# Reading an Interface Residue by Residue: A Binder for a Winged Helix-Turn-Helix Protein

The most distinctive residue of this site is a phenylalanine, a greasy aromatic ring on a target helix whose neighbors are mostly lysines, threonines and asparagines. The target is a winged helix-turn-helix domain-containing protein from Arcobacteraceae, and the sequence used may be one domain of it. Proteins of this fold commonly bind DNA. The structures and the binding outcomes below all come from a structure prediction model; none has been measured.

Target sequence: MEGITLKIKITEEEQNVLLIKANKLDLTVEEYINKLIDLDVNSTVELNNGYIYNKHLNKLFDVNEREIPLTKTENKLLRLLVENINSLVTLETIHEIVWKGKNMSRFTLRNKVKDLRDKTFYELIKNHSNLGYSINS

Starting binder sequence: GKEEEGKEWKKIGKELVAEFKAEDDDLDKKDLVKDASQAAVAMIGVASREDKEEVIALMRAEDPRLNEPADILEKYLDQ

Predicted structure:
Amino acid sequence: MEGITLKIKITEEEQNVLLIKANKLDLTVEEYINKLIDLDVNSTVELNNGYIYNKHLNKLFDVNEREIPLTKTENKLLRLLVENINSLVTLETIHEIVWKGKNMSRFTLRNKVKDLRDKTFYELIKNHSNLGYSINS
Amino acid sequence: GKEEEGKEWKKIGKELVAEFKAEDDDLDKKDLVKDASQAAVAMIGVASREDKEEVIALMRAEDPRLNEPADILEKYLDQ
């Protein structure tokens, strides 16, 4: 089954903007719209308790669809854990990806994990004592 | 023991100053000031006067925002 066909209504202005954007990628408007749908569907990760991380926007949303503000480091850490959902992310990987090999204390990392838990819920992030962290869904 | 814990918190305090120096994001810098205050409180009662003075000097030399944790340590130097 190759999927379904949907009929949508767009304004003339929307069509013109979509045409310009699609042409830059050598796509038809239909192909460009399909690309946007795939990005949205594949970019949204449900984190339990109604929280959602959108990987395309790099934004966290609560149960009421309101953005939860994150610092730059918090967002990098959360993104890394979400990209590896249900898998252990080692302390070494966190250091390399989030801190880019710069100074990182274990104290600061624990505080960032605590901050993320405070902004969401405690069980969002599992601690794997001395090994790293994971997000389970 | 207590001496070993004091040395560990001294190390953490120095690492936080270095992290602050390397950080470019103002919101993360603000969080690092809060973290440094937590470390300062943890040093009270376990770190020597000399170790507290060393961390105070690093904090004050780095940035005025780190005067807050430095003031905590200075107030309790003899504990």
């Amino acid at each position: 089954m190759e999927g379904i066909t949907l009929k949508i209504k767009i304004t003339e202005e929307e069509q013109n903007v979509l045409l310009i954007k699609a042409n830059k990628l050598d796509l038809t408007v239909e192909e460009y719209i399909n690309k946007l749908i795939d990005l949205d569907v594949n970019s949204t990760v449900e984190l339990n308790n109604g929280y959602i991380y959108n990987k395309h926007l790099n934004k966290l949303f609560d149960v009421n669809e309101r953005e939860i503000p994150l610092t730059k480091t918090e967002n990098k850490l959360l993104r890394l854990l979400v990209e590896n959902i249900n898998s252990l992310v080692t302390l070494e990987t966190i250091h390399e990806i989030v801190w880019k090999g710069k100074n990182m204390s274990r104290f600061t990392l624990r505080n960032k994990v605590k901050d993320l838990r405070d902004k969401t819920f405690y069980e969002l992030i599992k601690n794997h004592s001395n090994l790293g962290y994971s997000i389970n869904s | 023991g207590k001496e070993e814990e004091g040395k560990e918190w001294k190390k953490i305090g120095k690492e936080l100053v270095a992290e602050f120096k390397a950080e470019d994001d103002d919101l993360d810098k603000k969080d690092l000031v809060k973290d440094a205050s937590q470390a300062a409180v943890a040093m009270i009662g376990v770190a020597s006067r000399e170790d507290k003075e060393e961390v105070i000097a690093l904090m004050r030399a780095e940035d005025p925002r780190l005067n807050e944790p430095a003031d905590i340590l200075e107030k309790y130097l003899d504990q």

The phenylalanine is Phe107. In the starting model, the binder's Trp9, Ile12 and Leu16 on its first helix, and Asp35 and Gln38 on its second, all pack against it. Around this greasy center the contacts turn polar. Binder Glu19 reaches the target loop at Asn103, Met104 and Ser105, as well as Thr108 on the helix. At the other end, binder Asp28 hydrogen-bonds to Thr71 and Thr73 and forms a salt bridge with Lys112. Binder Asp31 also pairs with Lys112, although it sits close to two target acids, Glu74 and Asp115.

Each design below carries one substitution in the parent sequence, which is the best design so far. At first, that is the starting sequence.

1. The first design carries p.Asp26Glu, at the start of the binder's second helix. Asp26 has no steady contact with the target. Relative to the parent sequence, binding is predicted to persist about unchanged, and the parent stays as it is. Glu26 makes no steady contact either. The swap keeps the negative charge and adds only a little length, so at a position facing away from the target a neutral result is unsurprising.

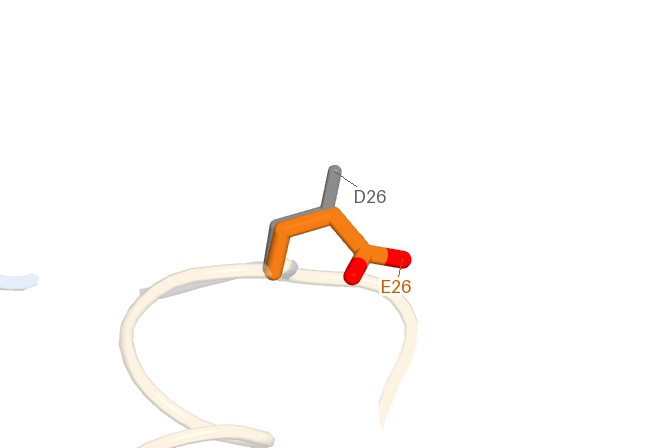
p.Asp26Glu, with the old side chain in gray and the new one in orange; target residues are blue in these close-ups, but none lies near enough here to be drawn. Here and below, any dashes link polar atoms that lie close in one sampled model; the text follows the consensus of the predictions, so the two can differ.

2. This design carries p.Asp35Glu, in the middle of the second helix. Asp35 packs against the target's Phe107 and Asn111 and hydrogen-bonds to Asn111. With Glu35 in place, the target is predicted to be engaged far worse than by the parent sequence, which is kept. The model no longer settles on a trustworthy arrangement, so there are no new contacts to read. The charge is the same in both residues, which makes the extra length the likelier problem: the space beside Phe107 may be too tight for it.

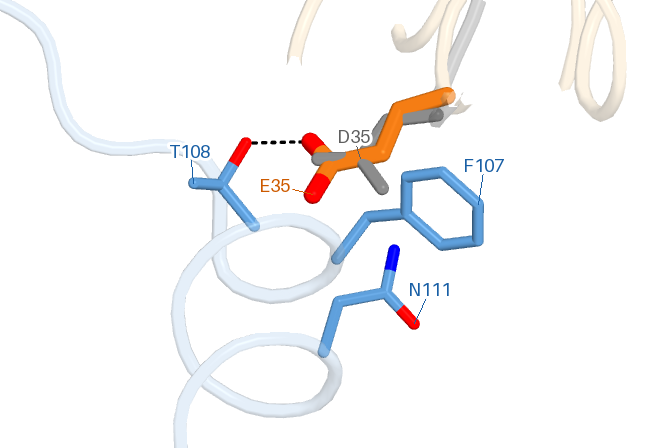
p.Asp35Glu beside the target's Phe107, Thr108 and Asn111.

3. Here the substitution is p.Glu19His, on the first helix. Glu19 packs on the target's Asn103, Met104 and Thr108, and hydrogen-bonds to Ser105, through both its side chain and its backbone, and to Thr108. Set against the parent sequence, the His19 variant is predicted to be inferior, and it is not carried forward. His19 still packs on Asn103 and Met104 and hydrogen-bonds to the backbone of Asn103, but the bonds to Ser105 and Thr108 are gone, as is the packing of binder Glu15 on Ser105. Histidine probably cannot replace the longer, acidic side chain that held several polar groups at once.

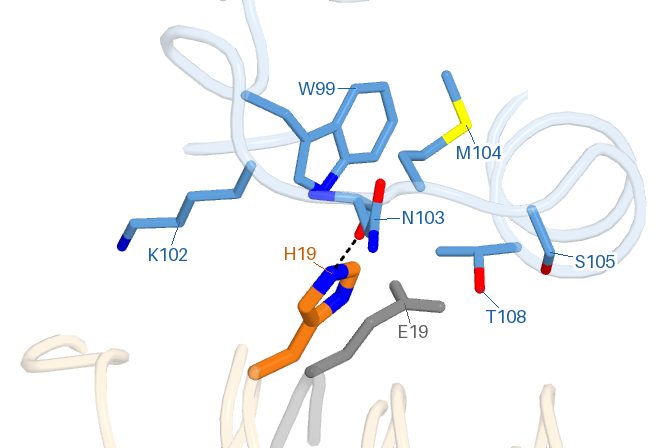
p.Glu19His facing the target's Trp99, Lys102, Asn103, Met104, Ser105 and Thr108.

4. This design carries p.Ala22Val, near the end of the first helix, where Ala22 only grazes the target's Lys102. Relative to the parent sequence, binding is predicted to deteriorate sharply, and the parent stands. No reliable placement emerges, so the contacts cannot show why. One plausible factor is polarity: valine adds greasy bulk next to a charged lysine and offers it nothing in return.

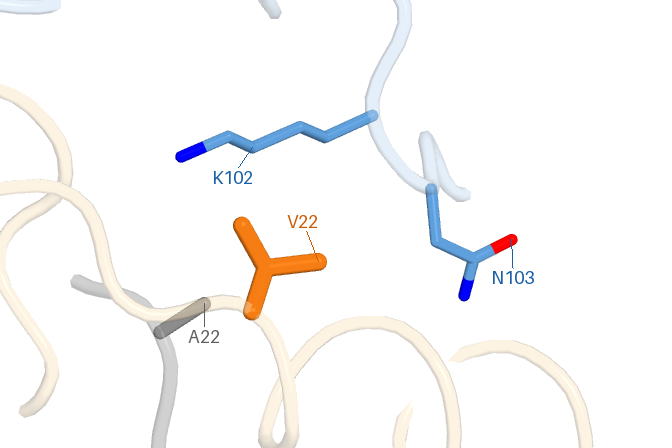
p.Ala22Val near the target's Lys102 and Asn103.

5. The next substitution is p.Asp28Glu, early in the second helix. Asp28 is among the busiest binder residues: it hydrogen-bonds to the target's Thr71 and Thr73, including the backbone of Thr73, and forms a salt bridge with Lys112. With Glu28 in place, the model expects the target to be engaged far worse than by the parent sequence, which remains in use. It gives no dependable pose for the variant. Since the charge is preserved, the added length is the natural suspect; a side chain serving several partners at once may have little room to grow.

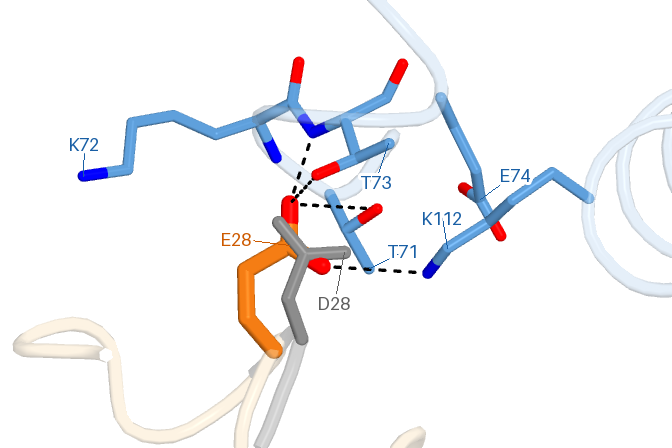
p.Asp28Glu among the target's Thr71, Lys72, Thr73, Glu74 and Lys112.

6. This design carries p.Asp25Arg, in the loop between the helices. Asp25 packs against the target's Lys72, a pairing of opposite charges. When the Arg25 variant is set against the parent sequence, its predicted binding is much inferior, and the parent is retained. Again the model commits to no clear arrangement. Arginine puts a positive charge where a positive lysine was being met by an acid, so repulsion is a likely contributor.

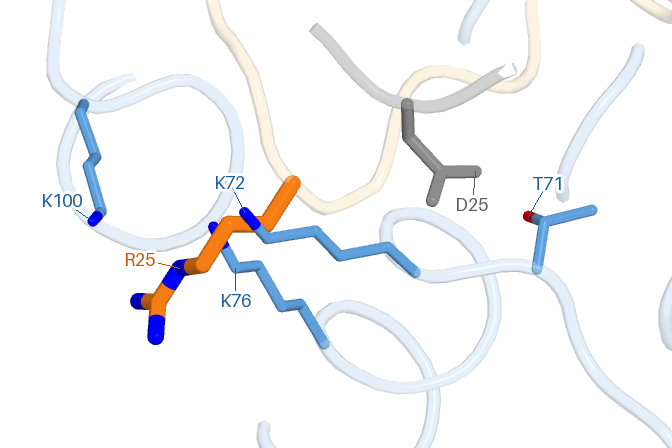
p.Asp25Arg, laid onto the earlier design's pose, near the target's Lys72, Lys76, Thr71 and Lys100.

7. Position 19 returns with p.Glu19Leu. The parent's Glu19 has the same contacts as before: packing on the target's Asn103, Met104 and Thr108, with hydrogen bonds to Ser105 and Thr108. Relative to the parent sequence, binding is predicted to deteriorate, and Glu19 is kept. Leu19 makes only glancing contact with Trp99, Met104 and Thr108, and binder Glu15 again loses its packing on Ser105. Leucine cannot hydrogen-bond through its side chain, which probably matters on this polar stretch of the target.

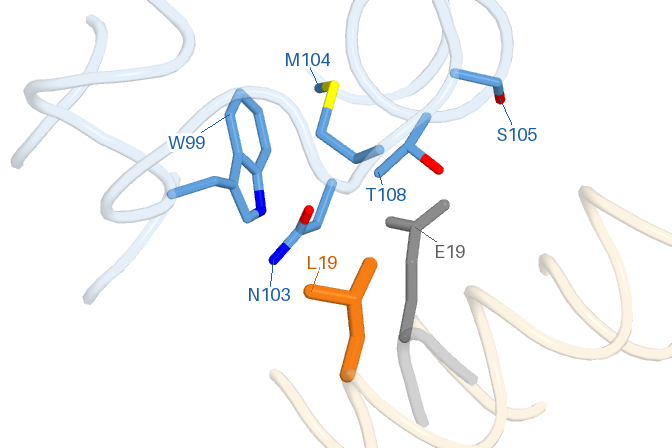
p.Glu19Leu facing the target's Trp99, Asn103, Met104, Ser105 and Thr108.

8. This design carries p.Ala39Val, on the second helix, where Ala39 lightly brushes the target's Phe107. With Val39 in place, the target is predicted to be engaged about as well as by the parent sequence, which is left unaltered. Val39 does pack on Phe107, as its larger greasy side chain would suggest. Elsewhere, however, binder Leu16 loses its packing on the same ring, and Glu19 trades its hydrogen bond to Ser105 for one to Trp99. The gain and the losses may roughly cancel.

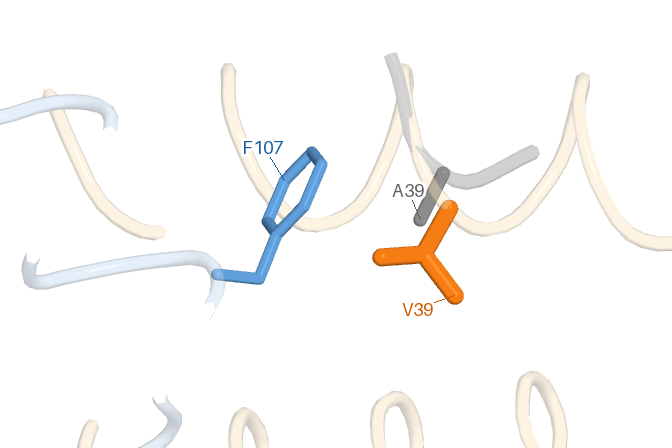
p.Ala39Val against the target's Phe107.

9. The substitution here is p.Leu32Asp, on the second helix. Leu32 makes slight contact with the target's Thr108. Set against the parent sequence, the Asp32 variant is predicted to be far inferior, and Leu32 stays. The model offers no pose firm enough to interpret. Replacing a greasy side chain with a charged one is a drastic change in polarity, and this position probably does not tolerate it.

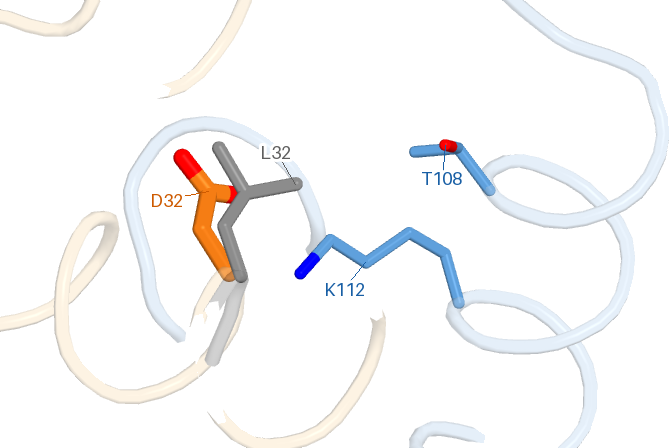
p.Leu32Asp near the target's Thr108 and Lys112.

10. Position 35 is changed again, this time by p.Asp35Asn. Asp35 packs on the target's Phe107 and Asn111 and hydrogen-bonds to Asn111. Relative to the parent sequence, binding is predicted to improve, so Asn35 is carried forward into a new parent. Asn35 keeps all of those contacts, while binder Glu19 loses its packing on Thr108. The contact list alone therefore does not explain the gain. Asparagine matches aspartate in size but carries no charge, which may suit a place beside an aromatic ring.

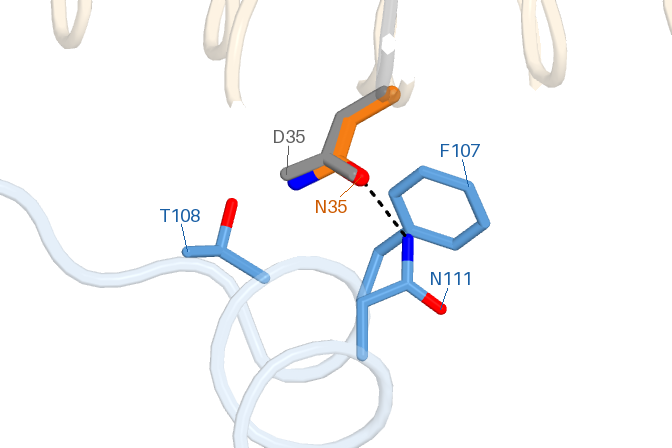
p.Asp35Asn beside the target's Phe107, Thr108 and Asn111.

11. On the Asn35 parent, this design carries p.Leu27Ile, at the start of the second helix. Leu27 packs on the target's Thr71. With Ile27 in place, the target is predicted to be engaged far worse than by the parent sequence, which is kept. No credible pose is returned. The two side chains are equally greasy and equal in size, so neither property accounts for so large a drop, and the contacts leave it unexplained.

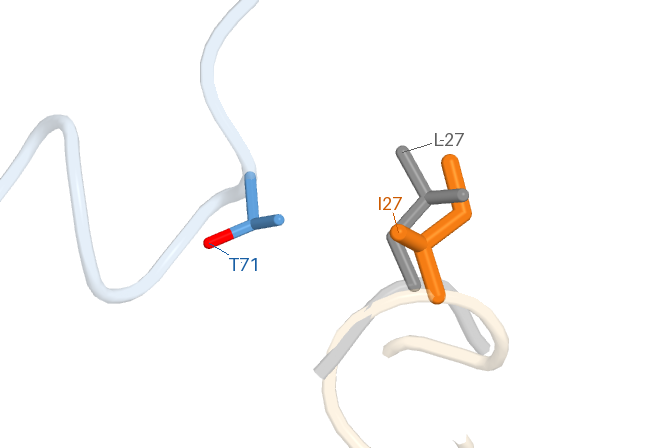
p.Leu27Ile at the target's Thr71.

12. This design carries p.Ala18Leu, on the first helix, where Ala18 just reaches the target's Asn103. The Leu18 variant is set against the parent sequence, and its predicted binding is nearly indistinguishable; the parent does not change. Leu18 touches Asn103 just as lightly as alanine did. A larger greasy side chain probably finds little to gain from a polar asparagine.

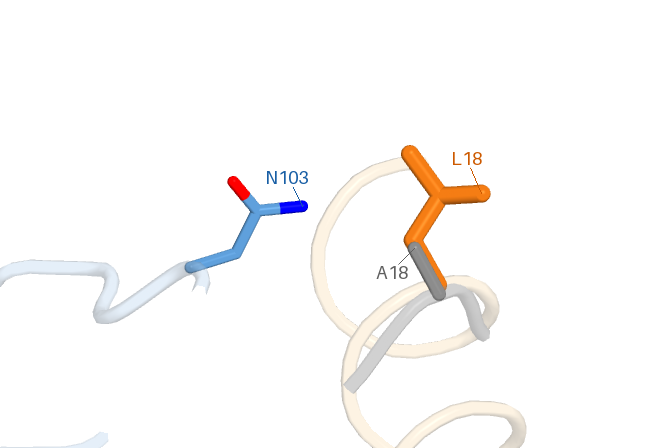
p.Ala18Leu near the target's Asn103.

13. Position 22 is revisited with p.Ala22Asp. The parent's Ala22 has only a faint contact with the target's Lys102. Relative to the parent sequence, binding is predicted to improve, and Asp22 joins Asn35 in the new parent. Asp22 packs on Lys102 and hydrogen-bonds to Asn103, both to its side chain and to its backbone. Nearby, binder Ala18 now packs on Asn103 and Glu19 on Ser105. An acid beside a lysine, with a polar asparagine in reach, is a sensible match of charge and polarity.

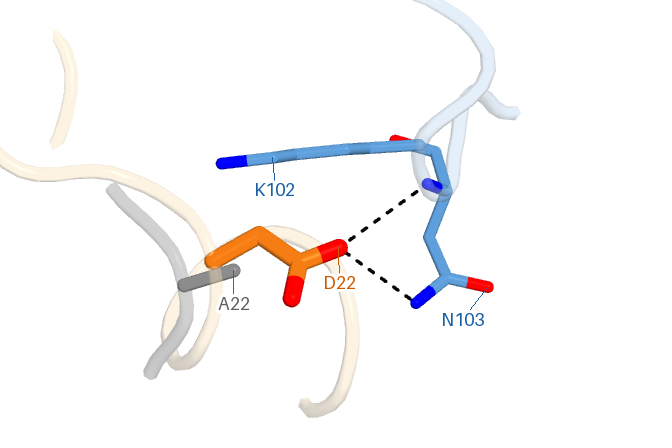
p.Ala22Asp at the target's Lys102 and Asn103.

14. The substitution here is p.Glu15His, on the first helix. Glu15 packs on the target's Ser105. With His15 in place, the target is predicted to be engaged worse than by the parent sequence, and Glu15 is retained. His15 actually touches more of the loop, packing on Asn103, Met104 and Ser105. In exchange, binder Ala18 loses its packing on Asn103 and Glu19 its packing on Ser105. The bulkier ring may be crowding its neighbors, a reminder that a wider contact is not necessarily a better one.

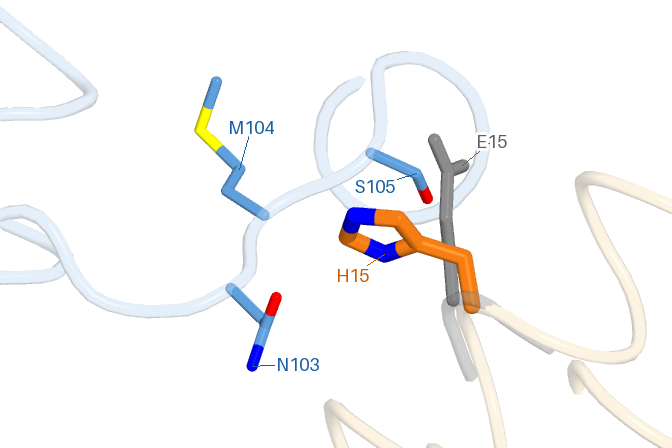
p.Glu15His at the target's Asn103, Met104 and Ser105.

15. This design carries p.Glu23Gln, where the first helix gives way to the loop. Glu23 barely meets the target's Thr73. Set against the parent sequence, the Gln23 variant is predicted to be superior, and it enters the parent alongside Asn35 and Asp22. Gln23 itself touches Thr73 no more than before. The changes lie elsewhere: binder Glu15 gains a hydrogen bond to Ser105, while Glu19 turns toward Trp99, packing and hydrogen-bonding there, and gives up contacts with Met104 and Ser105. The swap removes a negative charge, but the contacts do not show how that would help.

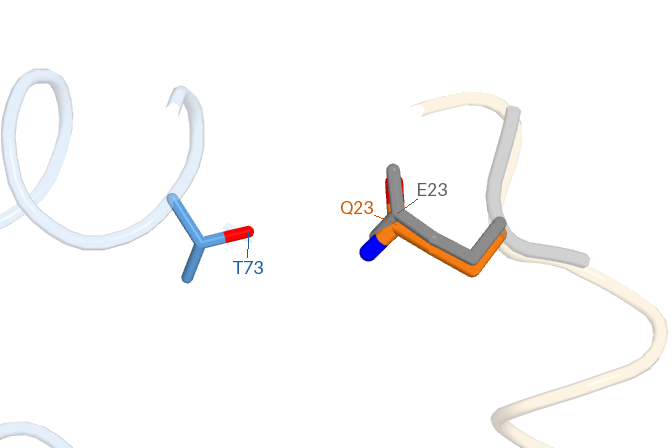
p.Glu23Gln near the target's Thr73.

16. On this newest parent, the substitution is p.Asp24Glu, in the loop. Asp24 forms a salt bridge with the target's Lys72. Relative to the parent sequence, binding is predicted to hold about level, so Asp24 stays. Glu24 loses the salt bridge and makes no steady contact with the target. That the outcome hardly moves suggests this bridge contributes little in the model.

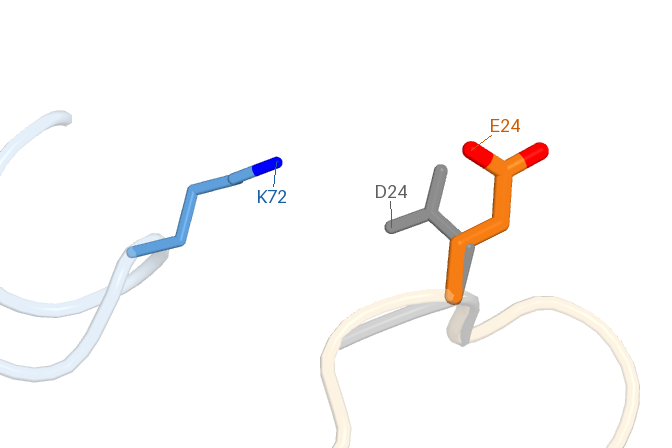
p.Asp24Glu near the target's Lys72.

17. Position 27 comes up again with p.Leu27Asn. Leu27 packs on the target's Thr71. With Asn27 in place, the target is predicted to be engaged about as well as by the parent sequence, which is not altered. Asn27 also packs on Thr71. A polar side chain facing a threonine is reasonable chemistry, and the result suggests that greasiness is not essential here. It leaves the poor showing of isoleucine as puzzling as before.

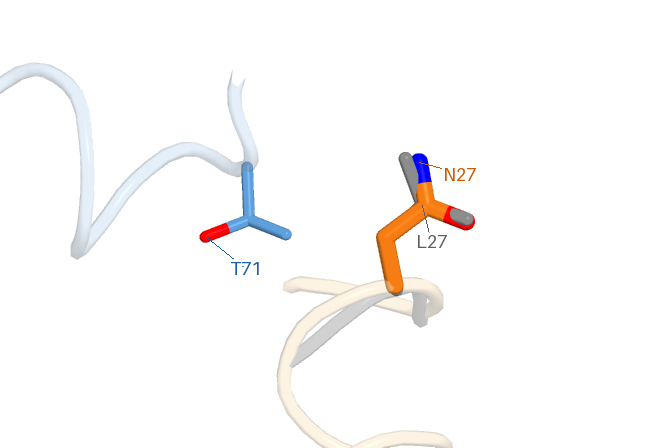
p.Leu27Asn at the target's Thr71.

18. This design carries p.Glu15Gly, on the first helix. In the current parent, Glu15 both packs on and hydrogen-bonds to the target's Ser105. The Gly15 variant is set against the parent sequence, and its predicted binding is inferior; Glu15 is kept. Gly15 has no steady contact with the target. Binder Glu19 swings back from Trp99 to Met104 and Ser105, and Asn35 loses a hydrogen bond to Thr108. Glycine has no side chain with which to hold the serine, which likely accounts for at least part of the loss.

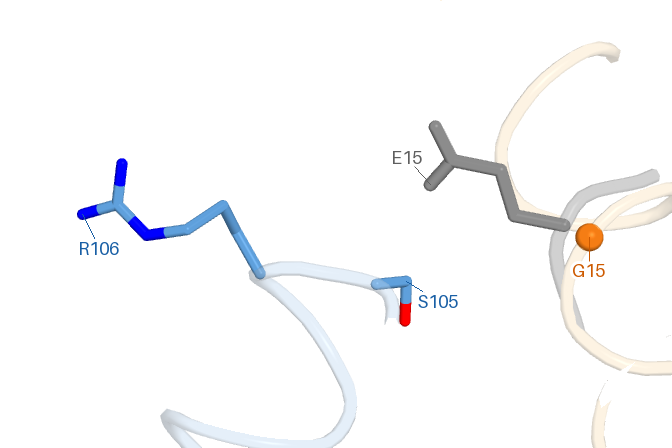
p.Glu15Gly near the target's Ser105 and Arg106.

The best design overall is the one carrying p.Ala22Asp, p.Glu23Gln and p.Asp35Asn together, and it is predicted to bind far better than the starting sequence.

Final binder sequence: GKEEEGKEWKKIGKELVAEFKDQDDDLDKKDLVKNASQAAVAMIGVASREDKEEVIALMRAEDPRLNEPADILEKYLDQ

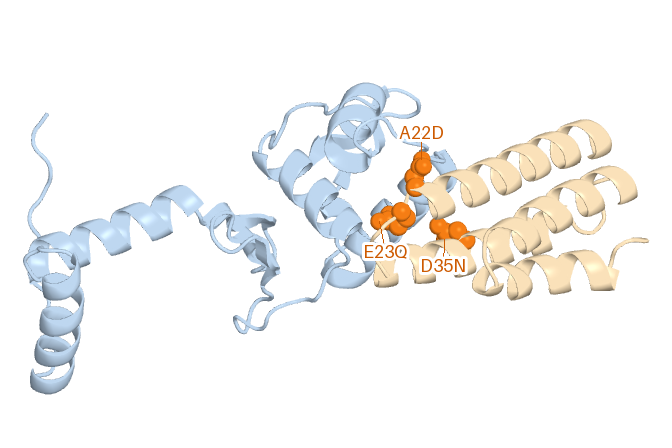
The whole final complex, with the target in pale blue, the binder in pale orange, and the side chains that differ from the start shown as orange spheres.

What does this target want from a binder? The predictions favor a greasy center with a carefully matched polar rim. At the center, Trp9 and Ile12 pack on the target's Phe107; neither was varied, so their importance is inferred from contacts alone. Position 35, beside the same ring, favors a short, uncharged polar side chain: asparagine improves on aspartate, and the longer glutamate fares very badly. Leu32 should not become an acid, while extra bulk at position 39 brings no net gain.

Along the target's loop from Lys102 to Ser105, the predictions favor acids on the binder's first helix. Glu19 outperforms both histidine and leucine, and Glu15 outperforms histidine and glycine. At position 22, aspartate suits Lys102 and Asn103, whereas valine does not.

Near Lys72, Thr73 and Lys112, charge and length both appear to count. Asp28 should not be lengthened to glutamate, and Asp25 should not become arginine. Asp24 is more forgiving, at least toward glutamate. Position 27 accepts leucine or asparagine but not isoleucine, for reasons the contacts do not reveal. Glutamine at position 23 is favored too, though its benefit is equally unexplained. Asp31 pairs with Lys112 yet lies near target acids, and it remains untested.

The broader habit to learn is to match charge and polarity to the nearest target residue, then check the length. On this site, even one added carbon in a crowded spot is predicted to cost a great deal.